# Mutating a minibinder against a DUF4440 domain-containing protein

The target, a DUF4440 domain-containing protein from Bacteroidota: MKKILITLLCLVALNTYAQTPKDKQAILDVLESQRQEWNKGNVEAYMQGYAKSDSLLFVGKNGPTYGWQKTLDNYKKGYPDKAAMGLLTFGIKKIDFLNQDVAFVLGSWNVKRAQDELKGYFTLLLKKINGQWKIIVDHSS

The starting binder, 64 residues long: MEYNEEAIREGLEDLYETYKEEGTEEGRLAARIFAEYAADAFGNEEVAKVINALYDEVLKEMEQ

Predicted structure:
């Protein structure tokens, strides 16, 4: 209410302009699609949430991996079949827009398998590229 | 170029706090990566200077 009341007299509503409902939902949809495709065992479809770029950065326990293809190759080595991939769930804690085209996500991930459970946190930077939100940095541990 | 300085600061703080549970060096790395990639994503040298200054401020405050 305060933001709406003020904007009748002031054209700048920084949080409102930077955090449109459509952009937040689009980011949530990217993550939900990733979760669903992972749980189908389709790591290639999971990778569509990432920018197809040599500059993509994934940082995991073993350090940085640069590039979309190398990141995919590492996922295939670490999760060679559906049993290894397990069932992925996310807990989204925060989505913040750094500007209208760049967003930060903080969350948790969980992979439950028949004999164990893996979990950790992730942080993502996403950039809106050609109207689509894509992950450009994923730091998961 | 428009940017949300408060959101950038909070992102740095959240990254450092989240990953320092694995060790101080992991928290520093997470915050550094955020600063570098966020600055690159903006593509603006003046914003990059602000982000790097925020990185220095946040780490100094949180490592007290």
């Amino acid at each position: 209410m305060k933001k709406i009341l003020i904007t009748l007299l002031c054209l700048v509503a920084l949080n409102t302009y930077a955090q449109t409902p459509k952009d937040k939902q689009a980011i949530l949809d990217v993550l939900e699609s990733q979760r669903q495709e992972w749980n189908k065992g389709n790591v290639e479809a999971y990778m569509q949430g990432y920018a197809k770029s040599d500059s993509l950065l994934f940082v995991g326990k073993n350090g940085p991996t640069y590039g979309w293809q190398k990141t995919l190759d590492n996922y295939k080595k670490g999760y060679p079949d559906k049993a290894a991939m397990g069932l992925l769930t996310f807990g989204i804690k925060k989505i913040d827009f750094l500007n209208q085209d760049v967003a930060f996500v903080l969350g948790s991930w969980n992979v439950k398998r028949a004999q164990d459970e893996l979990k950790g946190y992730f942080t993502l930077l996403l950039k809106k590229i050609n109207g689509q939100w894509k992950i450009i940095v994923d730091h998961s541990s | 170029m428009e940017y949300n300085e408060e959101a950038i600061r909070e992102g740095l703080e959240d990254l450092y706090e989240t990953y320092k549970e694995e060790g101080t060096e992991e928290g520093r790395l997470a915050a550094r990566i955020f600063a570098e990639y966020a600055a690159d994503a903006f593509g603006n040298e003046e914003v990059a200077k602000v982000i790097n200054a925020l990185y220095d401020e946040v780490l100094k405050e949180m490592e007290q």

The site lies mostly on the target's β-strands, where nonpolar L98, V102, F104 and L125 sit alongside polar K94, K127 and H139. The binder covers it with two helices and its N-terminal loop. Every structure and binding outcome here comes from computation rather than experiment. Each variant is made from, and compared with, the parent, meaning the best design so far.

1. Is the F42M variant better than the parent, worse, or tied? Far better, by prediction. On binder helix 2, phenylalanine rests against target L98 and N99. Methionine keeps both contacts and also reaches target V102, perhaps because a flexible chain follows this surface more closely than a rigid ring. This variant becomes the parent.

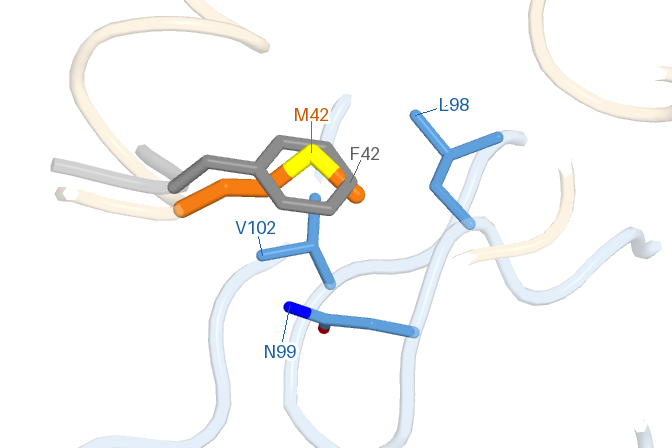
F42M beside target L98, N99 and V102, with the old side chain gray, the new one orange and target residues blue. These views use one predicted model apiece and draw its polar contacts as dashes; the discussion ignores those that don't recur across predictions.

2. Do E2Q, A30K and Y37E weaken the interaction? Yes, it is predicted to weaken, so the parent stays. On binder helix 2, E37 still meets target L57 and V137 but loses tyrosine's hydrogen bond to the target S55 backbone. Binder K30 reaches target V59 and H139, while loop position 2 remains peripheral. Placing charges against nonpolar side chains may be the cost, though no mutation is isolated.

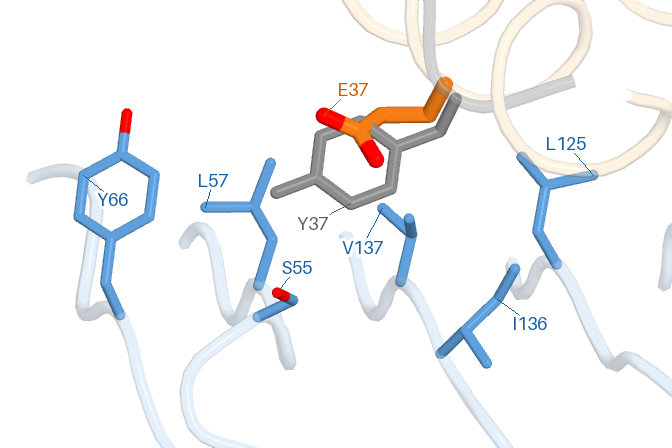
Y37E with target S55, L57 and V137.

3. Would Y19F make the binder bind any differently? No, predicted binding is essentially the same, and the parent is kept. This helix 1 residue gives up a hydrogen bond to the target H139 backbone, still lies against target H139 and S141, and adds S140. The hydroxyl appears dispensable.

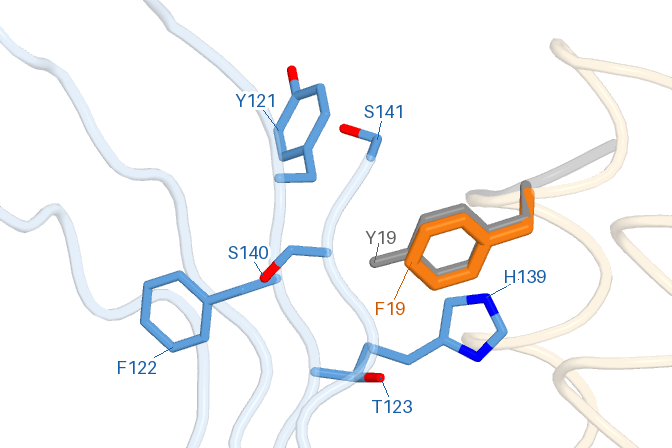
Y19F with target H139, S140 and S141.

4. Could T18V, Y19F and T24E cost the binder some grip? No, the modelled grip tightens, and all three carry forward. On binder helix 1, T18 only grazes target Y121, whereas the similarly sized, nonpolar valine settles against it. Binder F19 behaves as before, and position 24 has no lasting target contact either way. Since Y19F alone ties, valine is a plausible but unproven contributor.

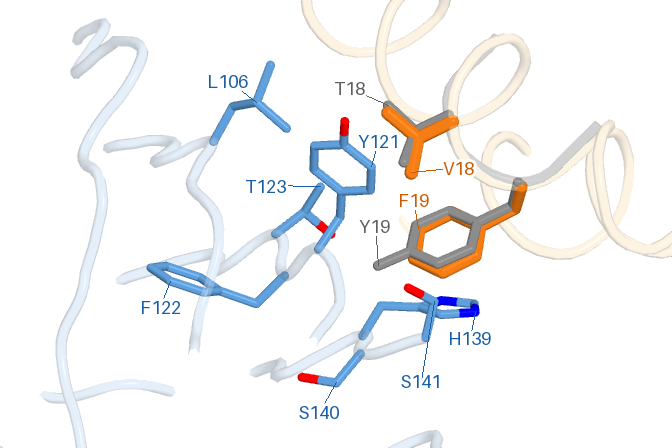
Y19F and T18V with target L106, Y121, H139 and S141.

5. What is the expected outcome of A7W, E10D and A38M? Probably greatly diminished binding, so the parent stands. In the parent, binder A7 sits against target D96, binder E10 forms a salt bridge with target K94, and binder A38 brushes target L98 and L125. The variant cannot be placed reliably on the target, so crowding by the larger side chains is only a guess.

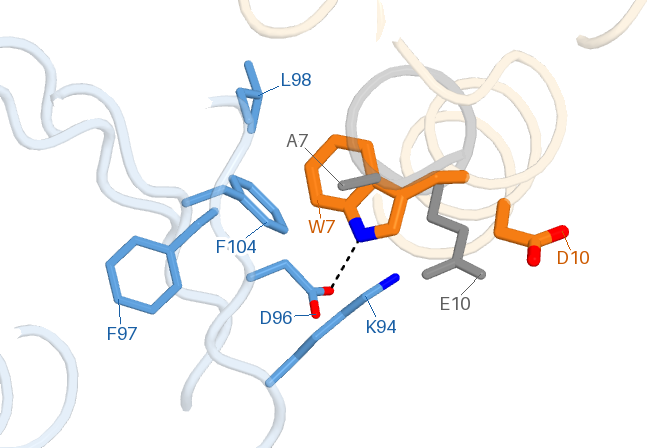
A7W and E10D with target K94, D96 and L98.

6. Does binding rise after A7V, E22H and Y37F? No, it is predicted to fall sharply, and none is kept. On binder helix 1, V7 adds contact with target L98, and H22 meets target S141 more fully than glutamate does. Binder F37 keeps its nonpolar partners but loses the hydrogen bond to target S55. These modest changes do not readily explain so large a fall.

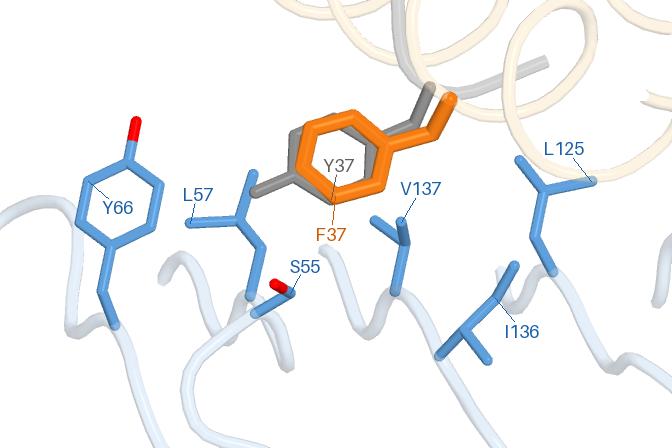
Y37F with target S55, L57 and V137.

7. Is the variant with E2L, A7K and A38D better, worse, or tied? Far worse, by prediction, leaving the parent in place. No dependable bound structure emerges. A long lysine may not fit where binder A7 meets target D96, despite the opposite charges, and aspartate may be poorly tolerated near target L98 and L125. The mutation in the binder's loop could also contribute.

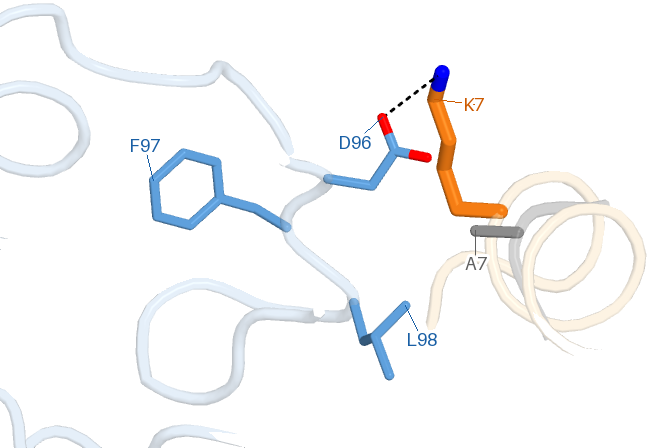
A7K with target D96, F97 and L98.

8. Does F19Q weaken the interaction? Yes, the computed interaction weakens, so the binder keeps F19. Its ring spans target H139, S140 and S141, while glutamine retains only H139. Given that tyrosine and phenylalanine tie, this patch seems to prefer a broad aromatic face.

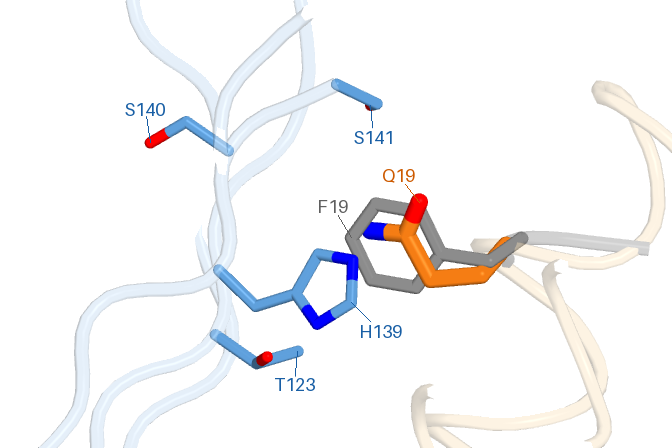
F19Q with target H139, S140 and S141.

9. Would the binder bind any differently with Y3K? Yes, it is predicted to bind much more weakly, and the mutation is dropped. Binder Y3 only skims target L98 and N99, and lysine makes no stable contact. However, neighboring binder N4 loses both its packing and its backbone hydrogen bond with target L98, and new contacts elsewhere do not compensate. Tyrosine may help hold the loop in position.

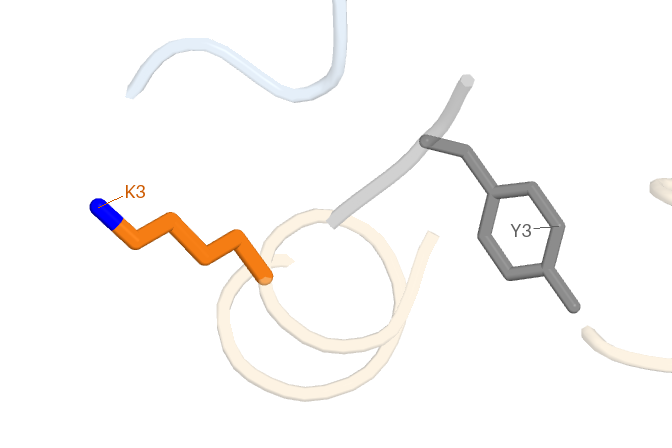
Y3K, with the old binder laid onto the new pose and no target residue near enough to draw.

10. Could Y3L, F19N and Y37F cost some grip? Yes, the predicted grip loosens greatly, so the parent remains. Binder N19 loses target S140 and S141 and scarcely reaches H139, echoing the glutamine variant. Binder L3 only grazes target L98, and binder F37 lacks the hydrogen bond to target S55. The loss cannot be assigned to one mutation.

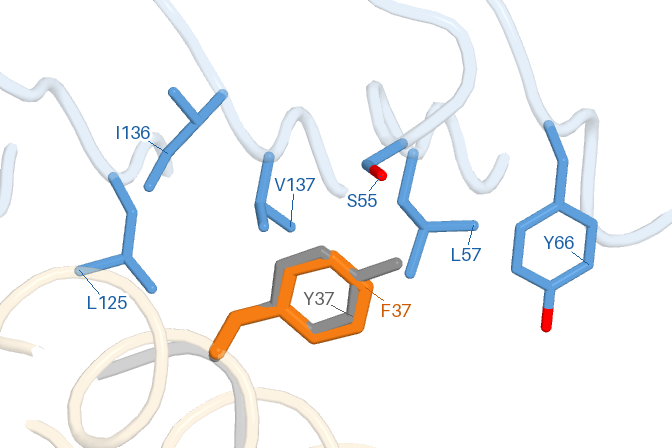
Y37F with target S55, L57, Y66 and V137.

11. What should we expect from E2K, G11A and L15M? Probably improved binding, and this variant becomes the parent. On binder helix 1, A11 rests on target F104, which glycine hardly reaches, and alanine generally stabilizes helices too. Binder M15 keeps leucine's contacts with target F104 and T123 and adds H139, while binder K2 stays peripheral. Fuller packing may explain the joint gain. Binder Y37 loses its hydrogen bond to target S55, suggesting that bond is not essential.

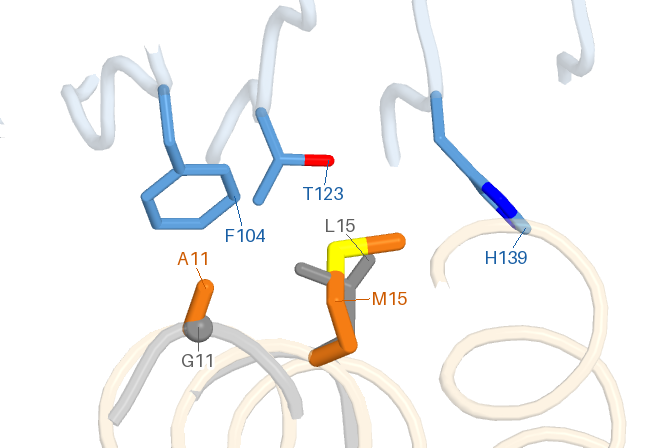
L15M and G11A with target F104, T123 and H139.

12. Does binding rise after E10T? No, predicted binding stays flat, and the binder keeps E10. On helix 1, glutamate forms a salt bridge with target K94 but also lies near negatively charged target D96. Threonine hydrogen-bonds to the same lysine, so lost attraction and relieved repulsion may roughly cancel.

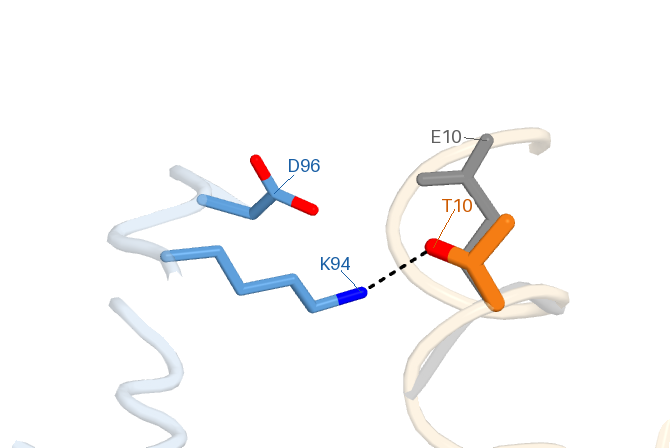
E10T with target K94 and D96.

13. Do A7L, V18F and F34W make a better variant, a worse one, or a tie? A far worse one, as computed, so the parent holds. Binder L7 and W34 keep their predecessors' partners, but F18 meets target L106 instead of Y121. Binder F19 loses target S140, and binder A38 loses its packing against target L125. Together, three larger side chains may stop the helices from seating closely.

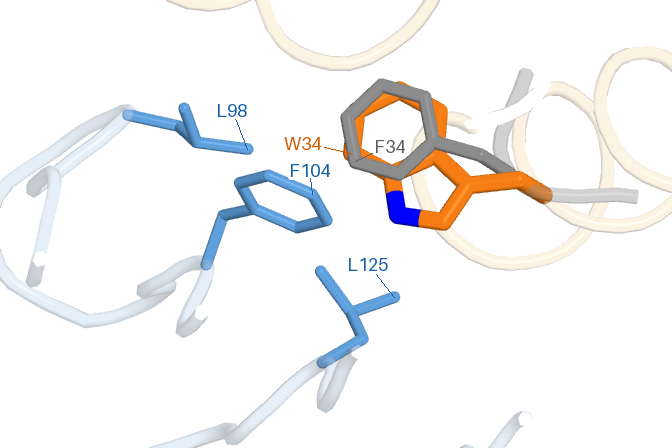
F34W with target L98, F104 and L125.

14. Do A30G, M42F and N52Y weaken the interaction? Yes, the predicted weakening is large, and all are discarded. Restoring binder F42 gives up target V102, reversing the first variant's gain, and probably accounts for part of the loss. Binder G30 still only brushes target H139 but may destabilize helix 2, while position 52 on helix 3 makes no lasting target contact.

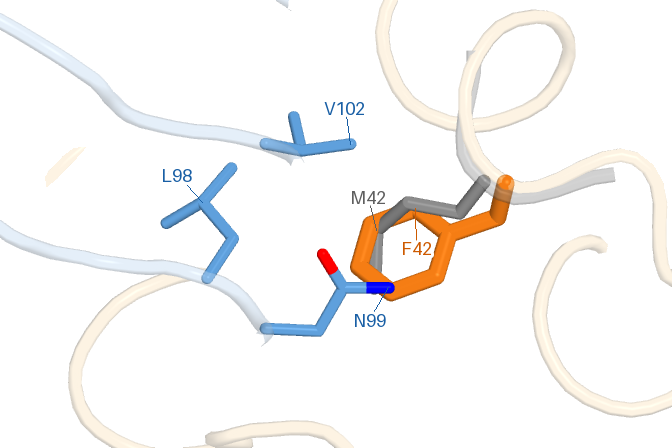
M42F with target L98, N99 and V102.

15. Would Y3N, N4F and A41D change how the binder binds? Yes, expected binding is much weaker, so the parent is retained. In the binder's loop, N3 has no stable contact and F4 loses the backbone hydrogen bond to target L98. Binder D41 gains a salt bridge with target K127 but gives up alanine's backbone hydrogen bond to it and the contact with target V102. The new charge pair apparently cannot offset the combined losses.

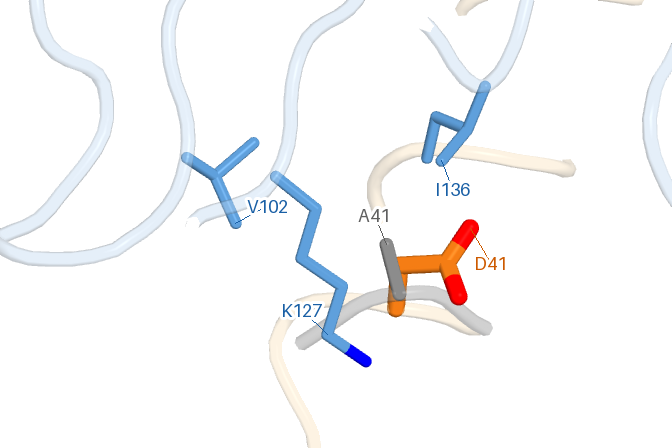
A41D with target V102, K127 and I136.

16. Could D14W, F19L and F34Y cost the binder some grip? Yes, the modelled grip loosens greatly, and the parent stays. Binder W14 loses the salt bridge with target K94, and binder L19 keeps only target H139. Binder Y34 gains hydrogen bonds to target T123 and L124 but leaves L98. Any of these mutations may contribute, and added hydrogen bonds do not rescue the combination.

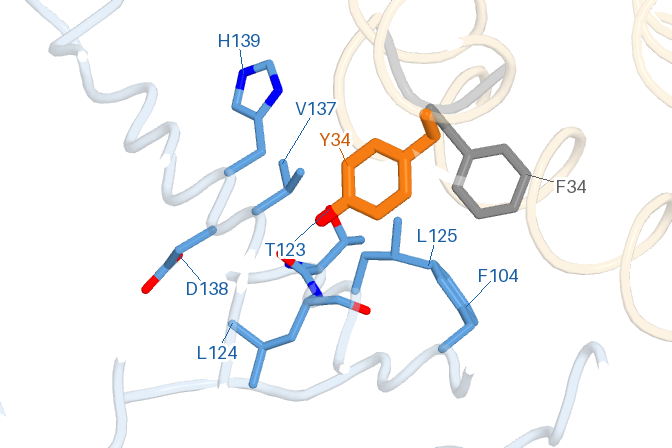
F34Y with target F104, T123, L124 and L125.

The best design overall is variant 11, predicted to bind far better than the start. It carries E2K, G11A, L15M, T18V, Y19F, T24E and F42M.

Its sequence: MKYNEEAIREALEDMYEVFKEEGEEEGRLAARIFAEYAADAMGNEEVAKVINALYDEVLKEMEQ

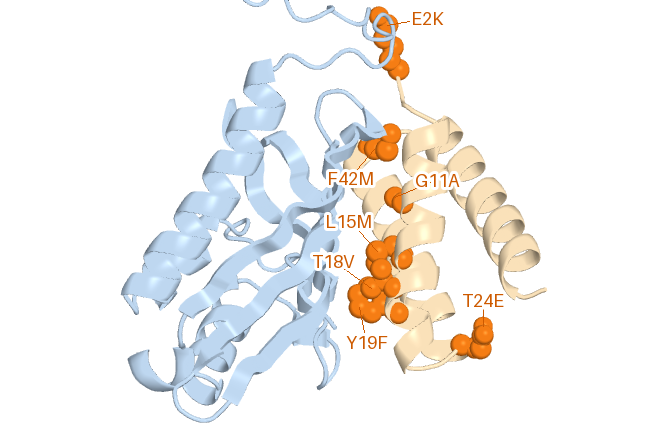
The final complex, with the target pale blue, the binder pale orange and side chains that differ from the start as orange spheres.

What does this target want from a binder? The predictions favor closely fitted nonpolar packing across its strands. The clearest evidence supports flexible methionine at binder position 42, against target L98, N99 and V102, and an aromatic ring at binder position 19, against target H139 to S141. Binder A11, M15 and F34 cover target F104, binder V18 meets target Y121, and binder Y37 covers target L57 and V137, although these choices are tested only in combinations.

Around that core, the predictions favor keeping binder Y3, the backbone hydrogen bond from binder N4 to target L98, and polar partners for target K94 at binder positions 10 and 14. They disfavor polar amides at binder position 19 and, less certainly, bulk or charge in place of binder A7, A38 and A41. New hydrogen bonds or salt bridges appear to be a poor trade when existing packing is lost.